# A minibinder against a putative archaeal pterin-4-alpha-carbinolamine dehydratase

The binder covered a surface built around an exposed strand of the target, a putative pterin-4-alpha-carbinolamine dehydratase from Archaea, with a helix alongside it and loops at either end. Nothing was tested at the bench: all structures and effects on binding are computed predictions.

Target sequence: MVSELTKMKCKPCEGGVPPLKGEDLQKNLEQVEGWEIIEEHHLVKEWKFPDFKTALEFVNNIGEIAEEQGHHPNIDFTWGKVKISFWTHSIGGLSVNDFIMAAKIDDLEI

Starting binder, 64 residues: QFLYSEKRPDYEIDIYQDEDGNYVGELFIYPDKKKKHINPMYIRAVYGEKSMDQIMKFFRKLIQ

Structure prediction before any mutation:
């Protein structure tokens, strides 16, 4: 399934804009797969890979997308497990940018 | 067990060993409008000695 979010570009999110909540969060969450929203504050998803090299290749691809979009994740990878967290620091919560990044990452081949 | 630290205005790299002897590499990239880093980046990797060069190469790619 190709999400419309995948085609969008991240934009600067200035402070003072309220984070997404309630139905807005659910609407965006429906456009990505396997992500969880934690405390209405950040998105999290985890992947498992057979080895460290394969996990690093995946992380490299995420890094390239993040550089292109100017919206970067927290990445925690250990052995063959990769955990990605997203939130928008300037607003202390979730913005459409976080969901745009999640959709682009979902579109990566594993 | 601190091994390496590199601090710059737009990023920080820290490498240490955990209590199990694994290497831990941390990369922080701070917001910089010149590089379009609107949202800061944090990476934490736990790895073995043979992967040190690969991890550092990855970090360097992100901060160039």
């Amino acid at each position: 399934m190709v999400s419309e979010l995948t085609k969008m570009k991240c934009k600067p999110c200035e402070g003072g804009v309220p984070p997404l909540k309630g139905e807005d969060l659910q609407k965006n969450l429906e456009q990505v797969e396997g992500w969880e929203i934690i405390e209405e504050h950040h998105l999290v998803k985890e992947w498992k890979f057979p080895d460290f090299k394969t996990a690093l290749e995946f992380v490299n691809n995420i890094g390239e997308i993040a550089e292109e979009q100017g919206h970067h994740p927290n990445i925690d990878f250990t052995w063959g497990k990769v955990k990605i967290s997203f939130w928008t620091h300037s607003i202390g919560g979730l913005s459409v940018n976080d969901f745009i990044m999640a959709a682009k990452i979902d579109d990566l081949e594993i | 067990q601190f091994l390496y630290s590199e601090k710059r205005p737009d990023y920080e790299i820290d490498i240490y060993q955990d209590e199990d002897g694994n290497y831990v590499g941390e990369l922080f990239i701070y917001p910089d409008k010149k590089k379009k880093h609107i949202n800061p980046m944090y990476i934490r990797a736990v790895y073995g000695e043979k992967s040190m060069d690969q991890i550092m190469k990855f970090f360097r790619k992100l901060i160039q």

The binder's fourth strand paired with the target strand through backbone hydrogen bonds to I75 and F77. The binder loop just before it reached the target's H71, H72 and H89, while the binder helix lay against the target helix from F52 to E64. A script chose the mutations, and each variant was built on and compared with the running best.

1. When N39Q was introduced into the binder's loop, predicted binding weakened. N39 had rested against target H71 and hydrogen-bonded to H89 and to the backbone of H72, W87 and H89. Glutamine could not be placed with confidence, but its extra carbon plausibly pushed the amide out of register with these partners. The starting design remained the running best.

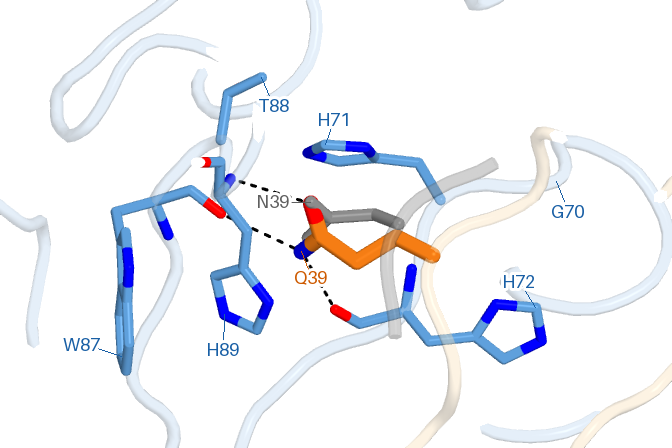
N39Q near target H71, H72, W87 and H89, with the old side chain gray, the new one orange and target residues blue. Dashes in these pictures mark polar contacts in a single prediction; the text follows the consensus of the predictions, so the two can differ.

2. Following Y42R and S51E, the complex showed improved predicted binding. On the pairing strand, R42 kept tyrosine's contacts with target N74 and I75, adding a hydrogen bond to N74 and a salt bridge to D76. In the helix, E51 kept serine's contact with target F52 and also reached W79, hydrogen-bonding to it. Binder R44 lost its own bridge to D76, and binder V46 its packing against T78. Either mutation could have driven the gain, and both were carried forward.

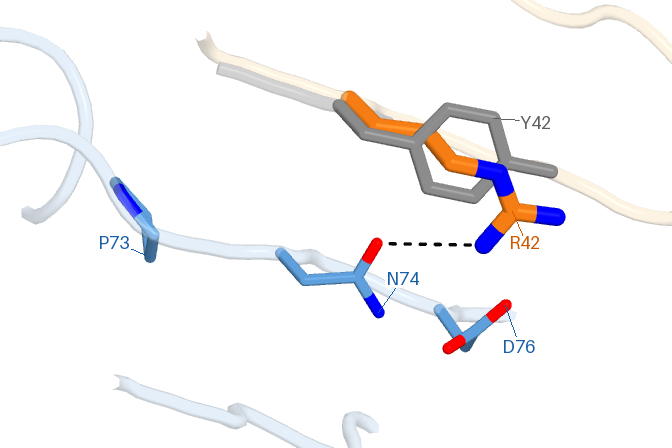
Y42R beside target P73, N74 and D76.

3. With F58L introduced, the binder's predicted affinity rose. Phenylalanine in the binder helix had leaned on target L56, V59 and N60. Leucine kept L56 and N60 but exchanged V59 for F77, suggesting that a smaller, branched side chain fitted better between the target's helix and strand. F58L joined the running best.

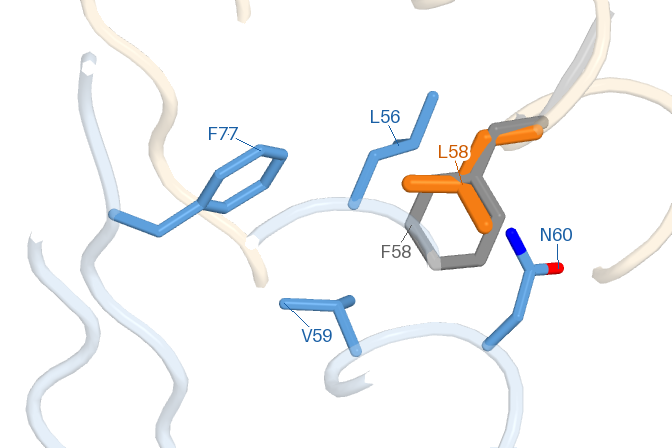
F58L among target L56, V59, N60 and F77.

4. Introducing R42V lowered predicted binding. Valine suits strands, and it preserved both the backbone hydrogen bonds to target P73 and I75 and the contact with N74. It could not replace the salt bridge to D76, the likely reason for the decline, so arginine stayed.

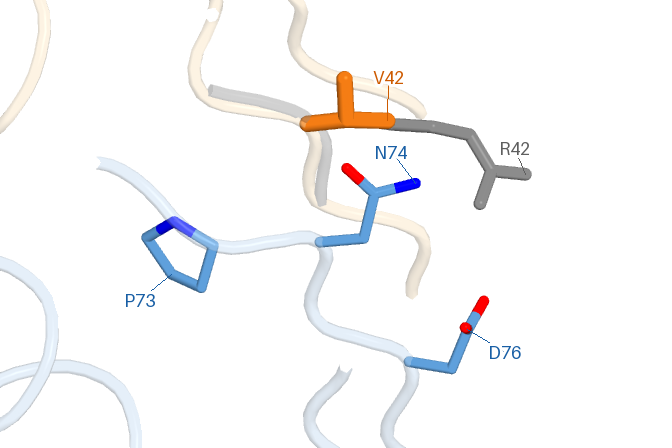
R42V next to target P73, N74 and D76.

5. When M41Y and A45L went into the pairing strand together, predicted binding weakened sharply. M41 had nestled against target H72 and P73, and A45 against F77. Neither replacement had a reliable modelled position. Both are bulkier and may have crowded the paired strands, though their effects could not be separated. Neither was kept.

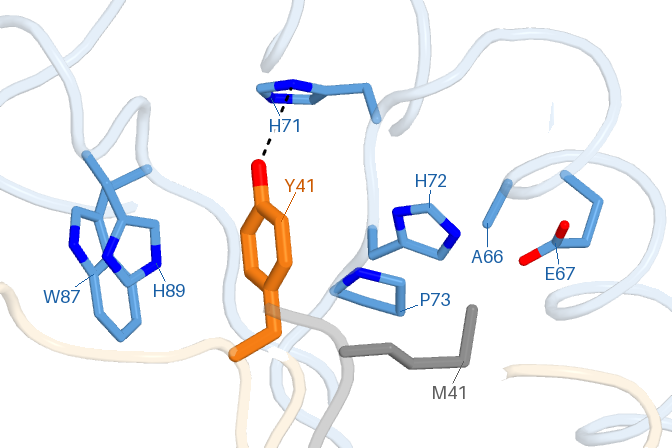
M41Y with nearby target residues, including E67, H72, P73 and W87.

6. Following N22D and K61A, the complex showed impaired predicted binding. On the binder's third strand, aspartate touched target W79 just as asparagine had. In the helix, alanine gave up lysine's hydrogen bond to target N60 and salt bridge to E64. That loss is the more visible explanation, although the new charge at 22 may also have mattered. The pair was dropped.

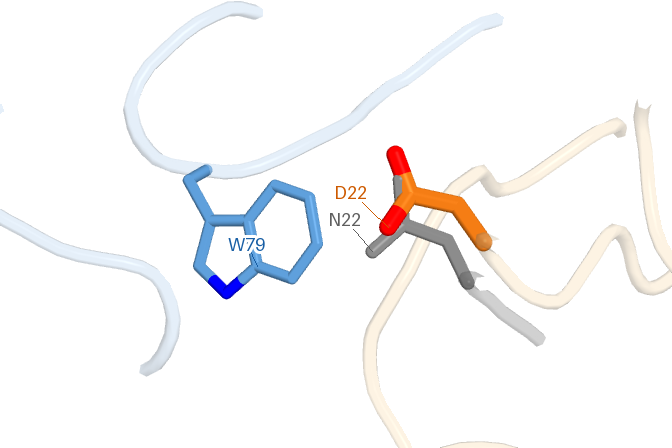
N22D alongside target W79.

7. With I43F introduced, predicted affinity fell. The ring retained isoleucine's contacts with target I75 and F77 and reached V59 as well. Elsewhere on the strand, binder R42 lost its hold on target P73 and N74, while binder V46 traded a hydrogen bond to T78 for packing there and a backbone bond to W79. The pairing seems to have shifted, though the contacts do not clearly explain the decline. I43 was retained.

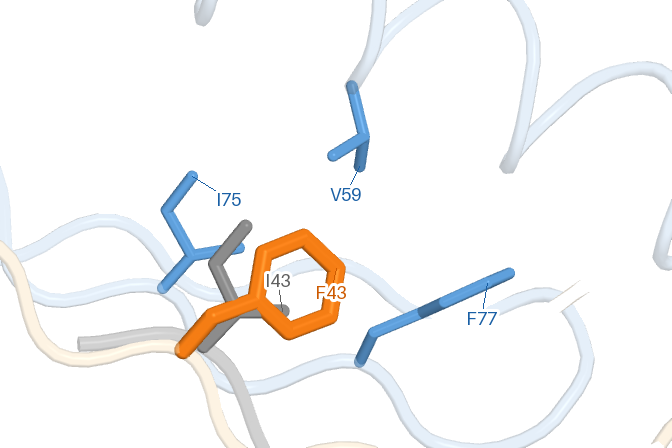
I43F facing target V59, I75 and F77.

8. Introducing P40M and K61Y lowered predicted binding substantially. The loop proline had only grazed target H72 and P73, and methionine merely brushed H89. Tyrosine at 61 lost the bonds to target N60 and E64. Binder N39 also lost its hydrogen bonds to the W87 and H89 backbone, and binder H37 left target P12. Proline's rigidity may have been organizing the loop, but no variant tested this alone. Both mutations were discarded.

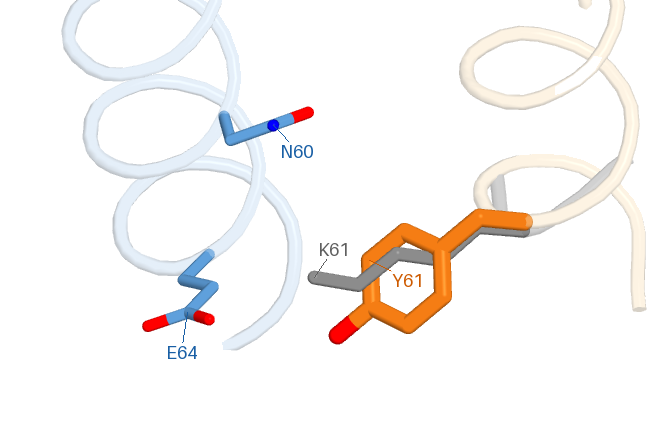
K61Y near target N60 and E64.

9. When N39D and R42L were introduced, predicted binding weakened. Aspartate hydrogen-bonded to target H71 and H89 but lost the bond to the W87 backbone, perhaps because it lacks asparagine's donor group. Leucine lost the backbone bond to target P73 and the salt bridge to D76. Binder R44 took over that bridge, while binder E51 stopped packing against W79. Either mutation could have been costly, and the running best stood.

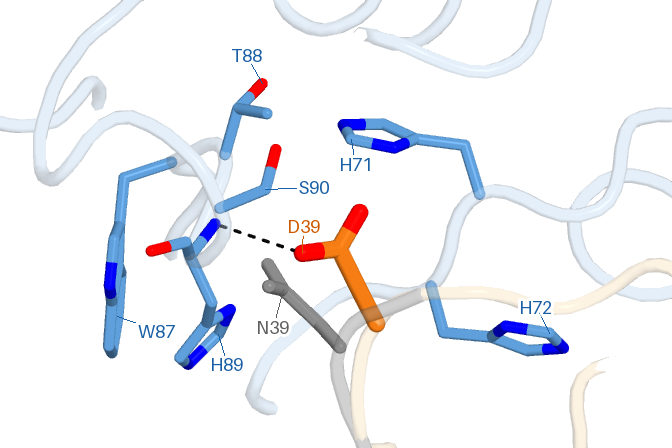
N39D amid target H71, H72 and the stretch from W87 to S90.

10. Following L62F, the complex showed essentially unchanged predicted binding. Leucine, near the end of the binder helix, had only skimmed target G63. Phenylalanine settled against both N60 and G63, and binder H37 picked up target E14. The added contact brought no clear benefit, so leucine stayed.

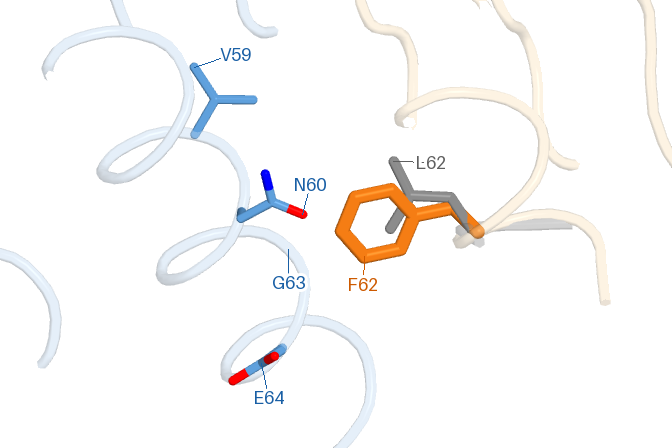
L62F against target V59, N60, G63 and E64.

11. With V46I and Y47R introduced at the end of the pairing strand, predicted affinity fell steeply. V46 had hydrogen-bonded through its backbone to target F77 and T78, whereas isoleucine made no lasting contact. Y47 had lain against target F52, whereas arginine only brushed W79. Binder E51 also lost its hydrogen bond to W79. Although binder N39 gained a bond to H89, this end of the interface apparently came loose, and the pair was rejected.

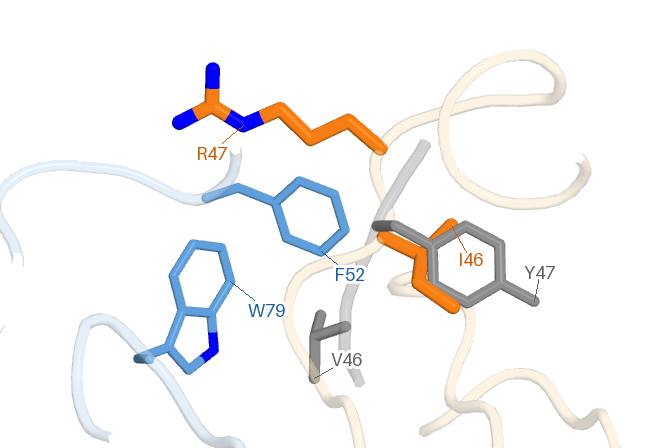
V46I and Y47R near target F52 and W79, with the old binder overlaid on the new pose.

12. Introducing A45Q lowered predicted binding by a wide margin. Alanine's methyl group had sat against target F77, and the model found no dependable placement for glutamine. As a lone mutation, it pointed to a tight, nonpolar site with little room for a long polar side chain. A45 stayed.

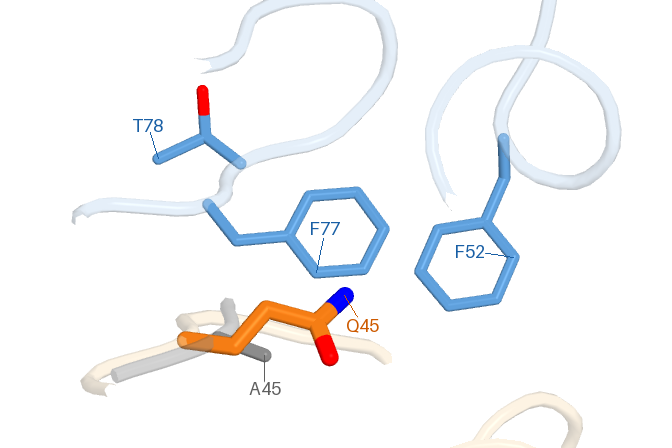
A45Q close to target F52, F77 and T78.

13. When N39R and E51N were introduced, predicted binding weakened greatly. Arginine still touched and hydrogen-bonded to target H89, but lost asparagine's bonds to the W87 and H89 backbone. In the helix, the shorter N51 lost target F52 and the hydrogen bond to W79. With anchors at opposite ends of the interface disturbed, the cost could not be pinned on one. Neither mutation was adopted.

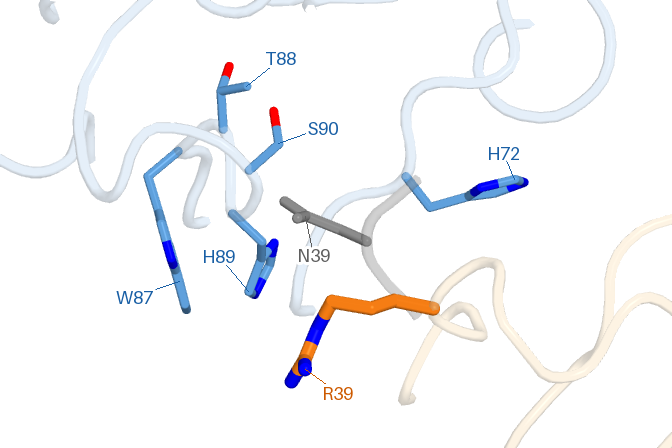
N39R beside target H72, W87, T88, H89 and S90.

14. Following A45K and E51K, the complex showed severely impaired predicted binding. A45 had contacted target F77, and E51 had engaged F52 and W79; where the lysines would sit was uncertain. A long, charged residue at 45 fits the crowding suggested by A45Q, but the charge reversal at 51 may have contributed too. The running best was unchanged.

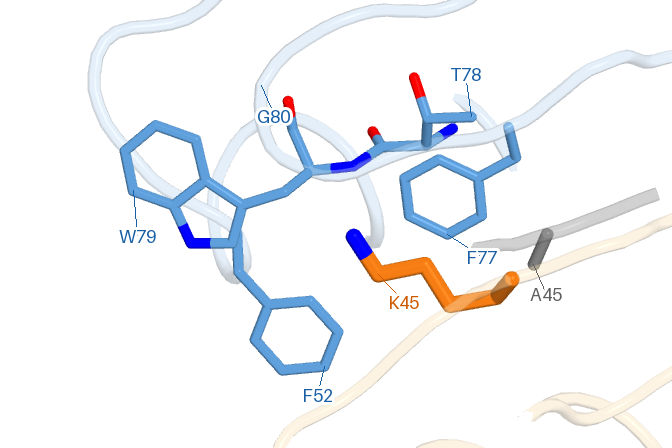
A45K near target F52 and the stretch from F77 to G80.

15. With I29R and I43Y introduced, predicted affinity rose. I29, on the binder's third strand, had made no stable target contact, while arginine reached across to form a salt bridge with E67 and a hydrogen bond with H72. Y43 kept target I75 and exchanged F77 for V59, and binder L58 lost L56. Since a ring at 43 had fared worse in variant 7, arginine is a tempting explanation, but tyrosine is not phenylalanine and neither mutation was tried alone. Both entered the running best.

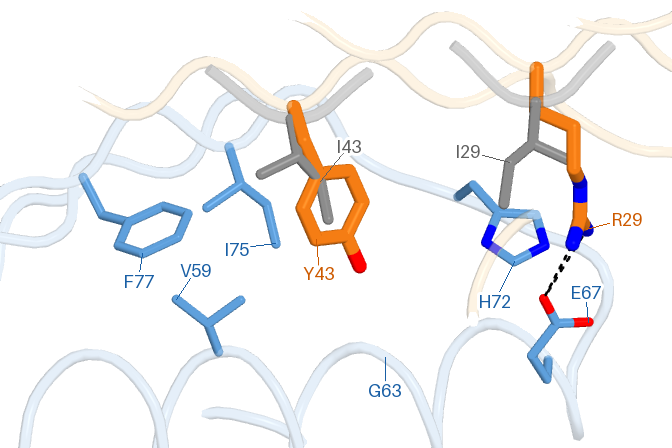
I43Y and I29R with target V59, G63, E67, H72, I75 and F77.

16. Introducing R42Y lowered predicted binding. The restored tyrosine kept the backbone bonds to target P73 and I75 and the contact with N74, but lost the D76 salt bridge. Binder R44 bridged to D76 instead, and binder N39 swapped its packing against H89 for a backbone bond to H72. As in variant 9, R44 did not appear to compensate, which suggests D76 was better served from position 42. The reversion was not kept.

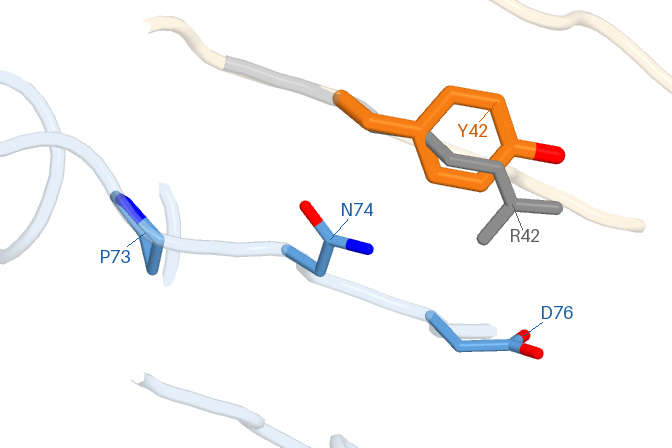
R42Y alongside target P73, N74 and D76.

The best design overall was variant 15, carrying I29R, Y42R, I43Y, S51E and F58L. It had a confidently modelled interface and was predicted to bind far better than the starting design.

Final binder: QFLYSEKRPDYEIDIYQDEDGNYVGELFRYPDKKKKHINPMRYRAVYGEKEMDQIMKLFRKLIQ

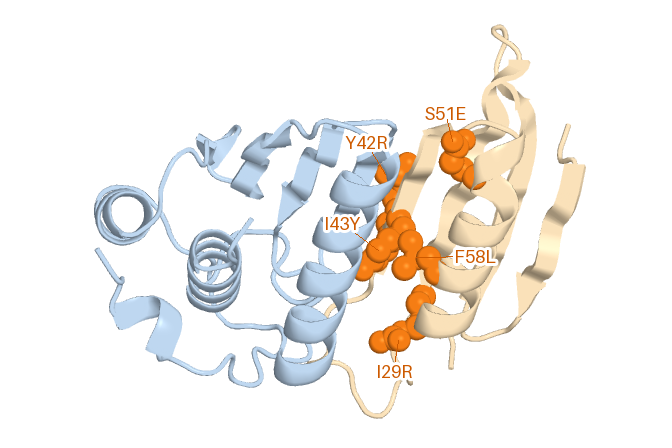
The final complex, with the target pale blue, the binder pale orange and side chains that differ from the start as orange spheres.

For this target, the predictions favor a binder strand paired along P73 to F77, with arginine at binder position 42 to meet target D76 and a small alanine at 45 against target F77. In the preceding loop they favor asparagine at 39, whose short amide can bond to the target backbone around W87 and H89. On the binder helix, they prefer leucine to phenylalanine at 58, facing target F77.

Other preferences rest on paired mutations and are less certain. On the binder, these are R29 for target E67 and H72, Y43 for V59 and I75, E51 for F52 and W79, and K61 for E64, along with keeping P40, M41, V46 and Y47.

The predictions argue against enlarging binder position 45, replacing the asparagine at 39 or removing the positive charge at 42. They also caution against bulk added just for extra contact: phenylalanine brought no predicted gain at 62 and a predicted loss at 43.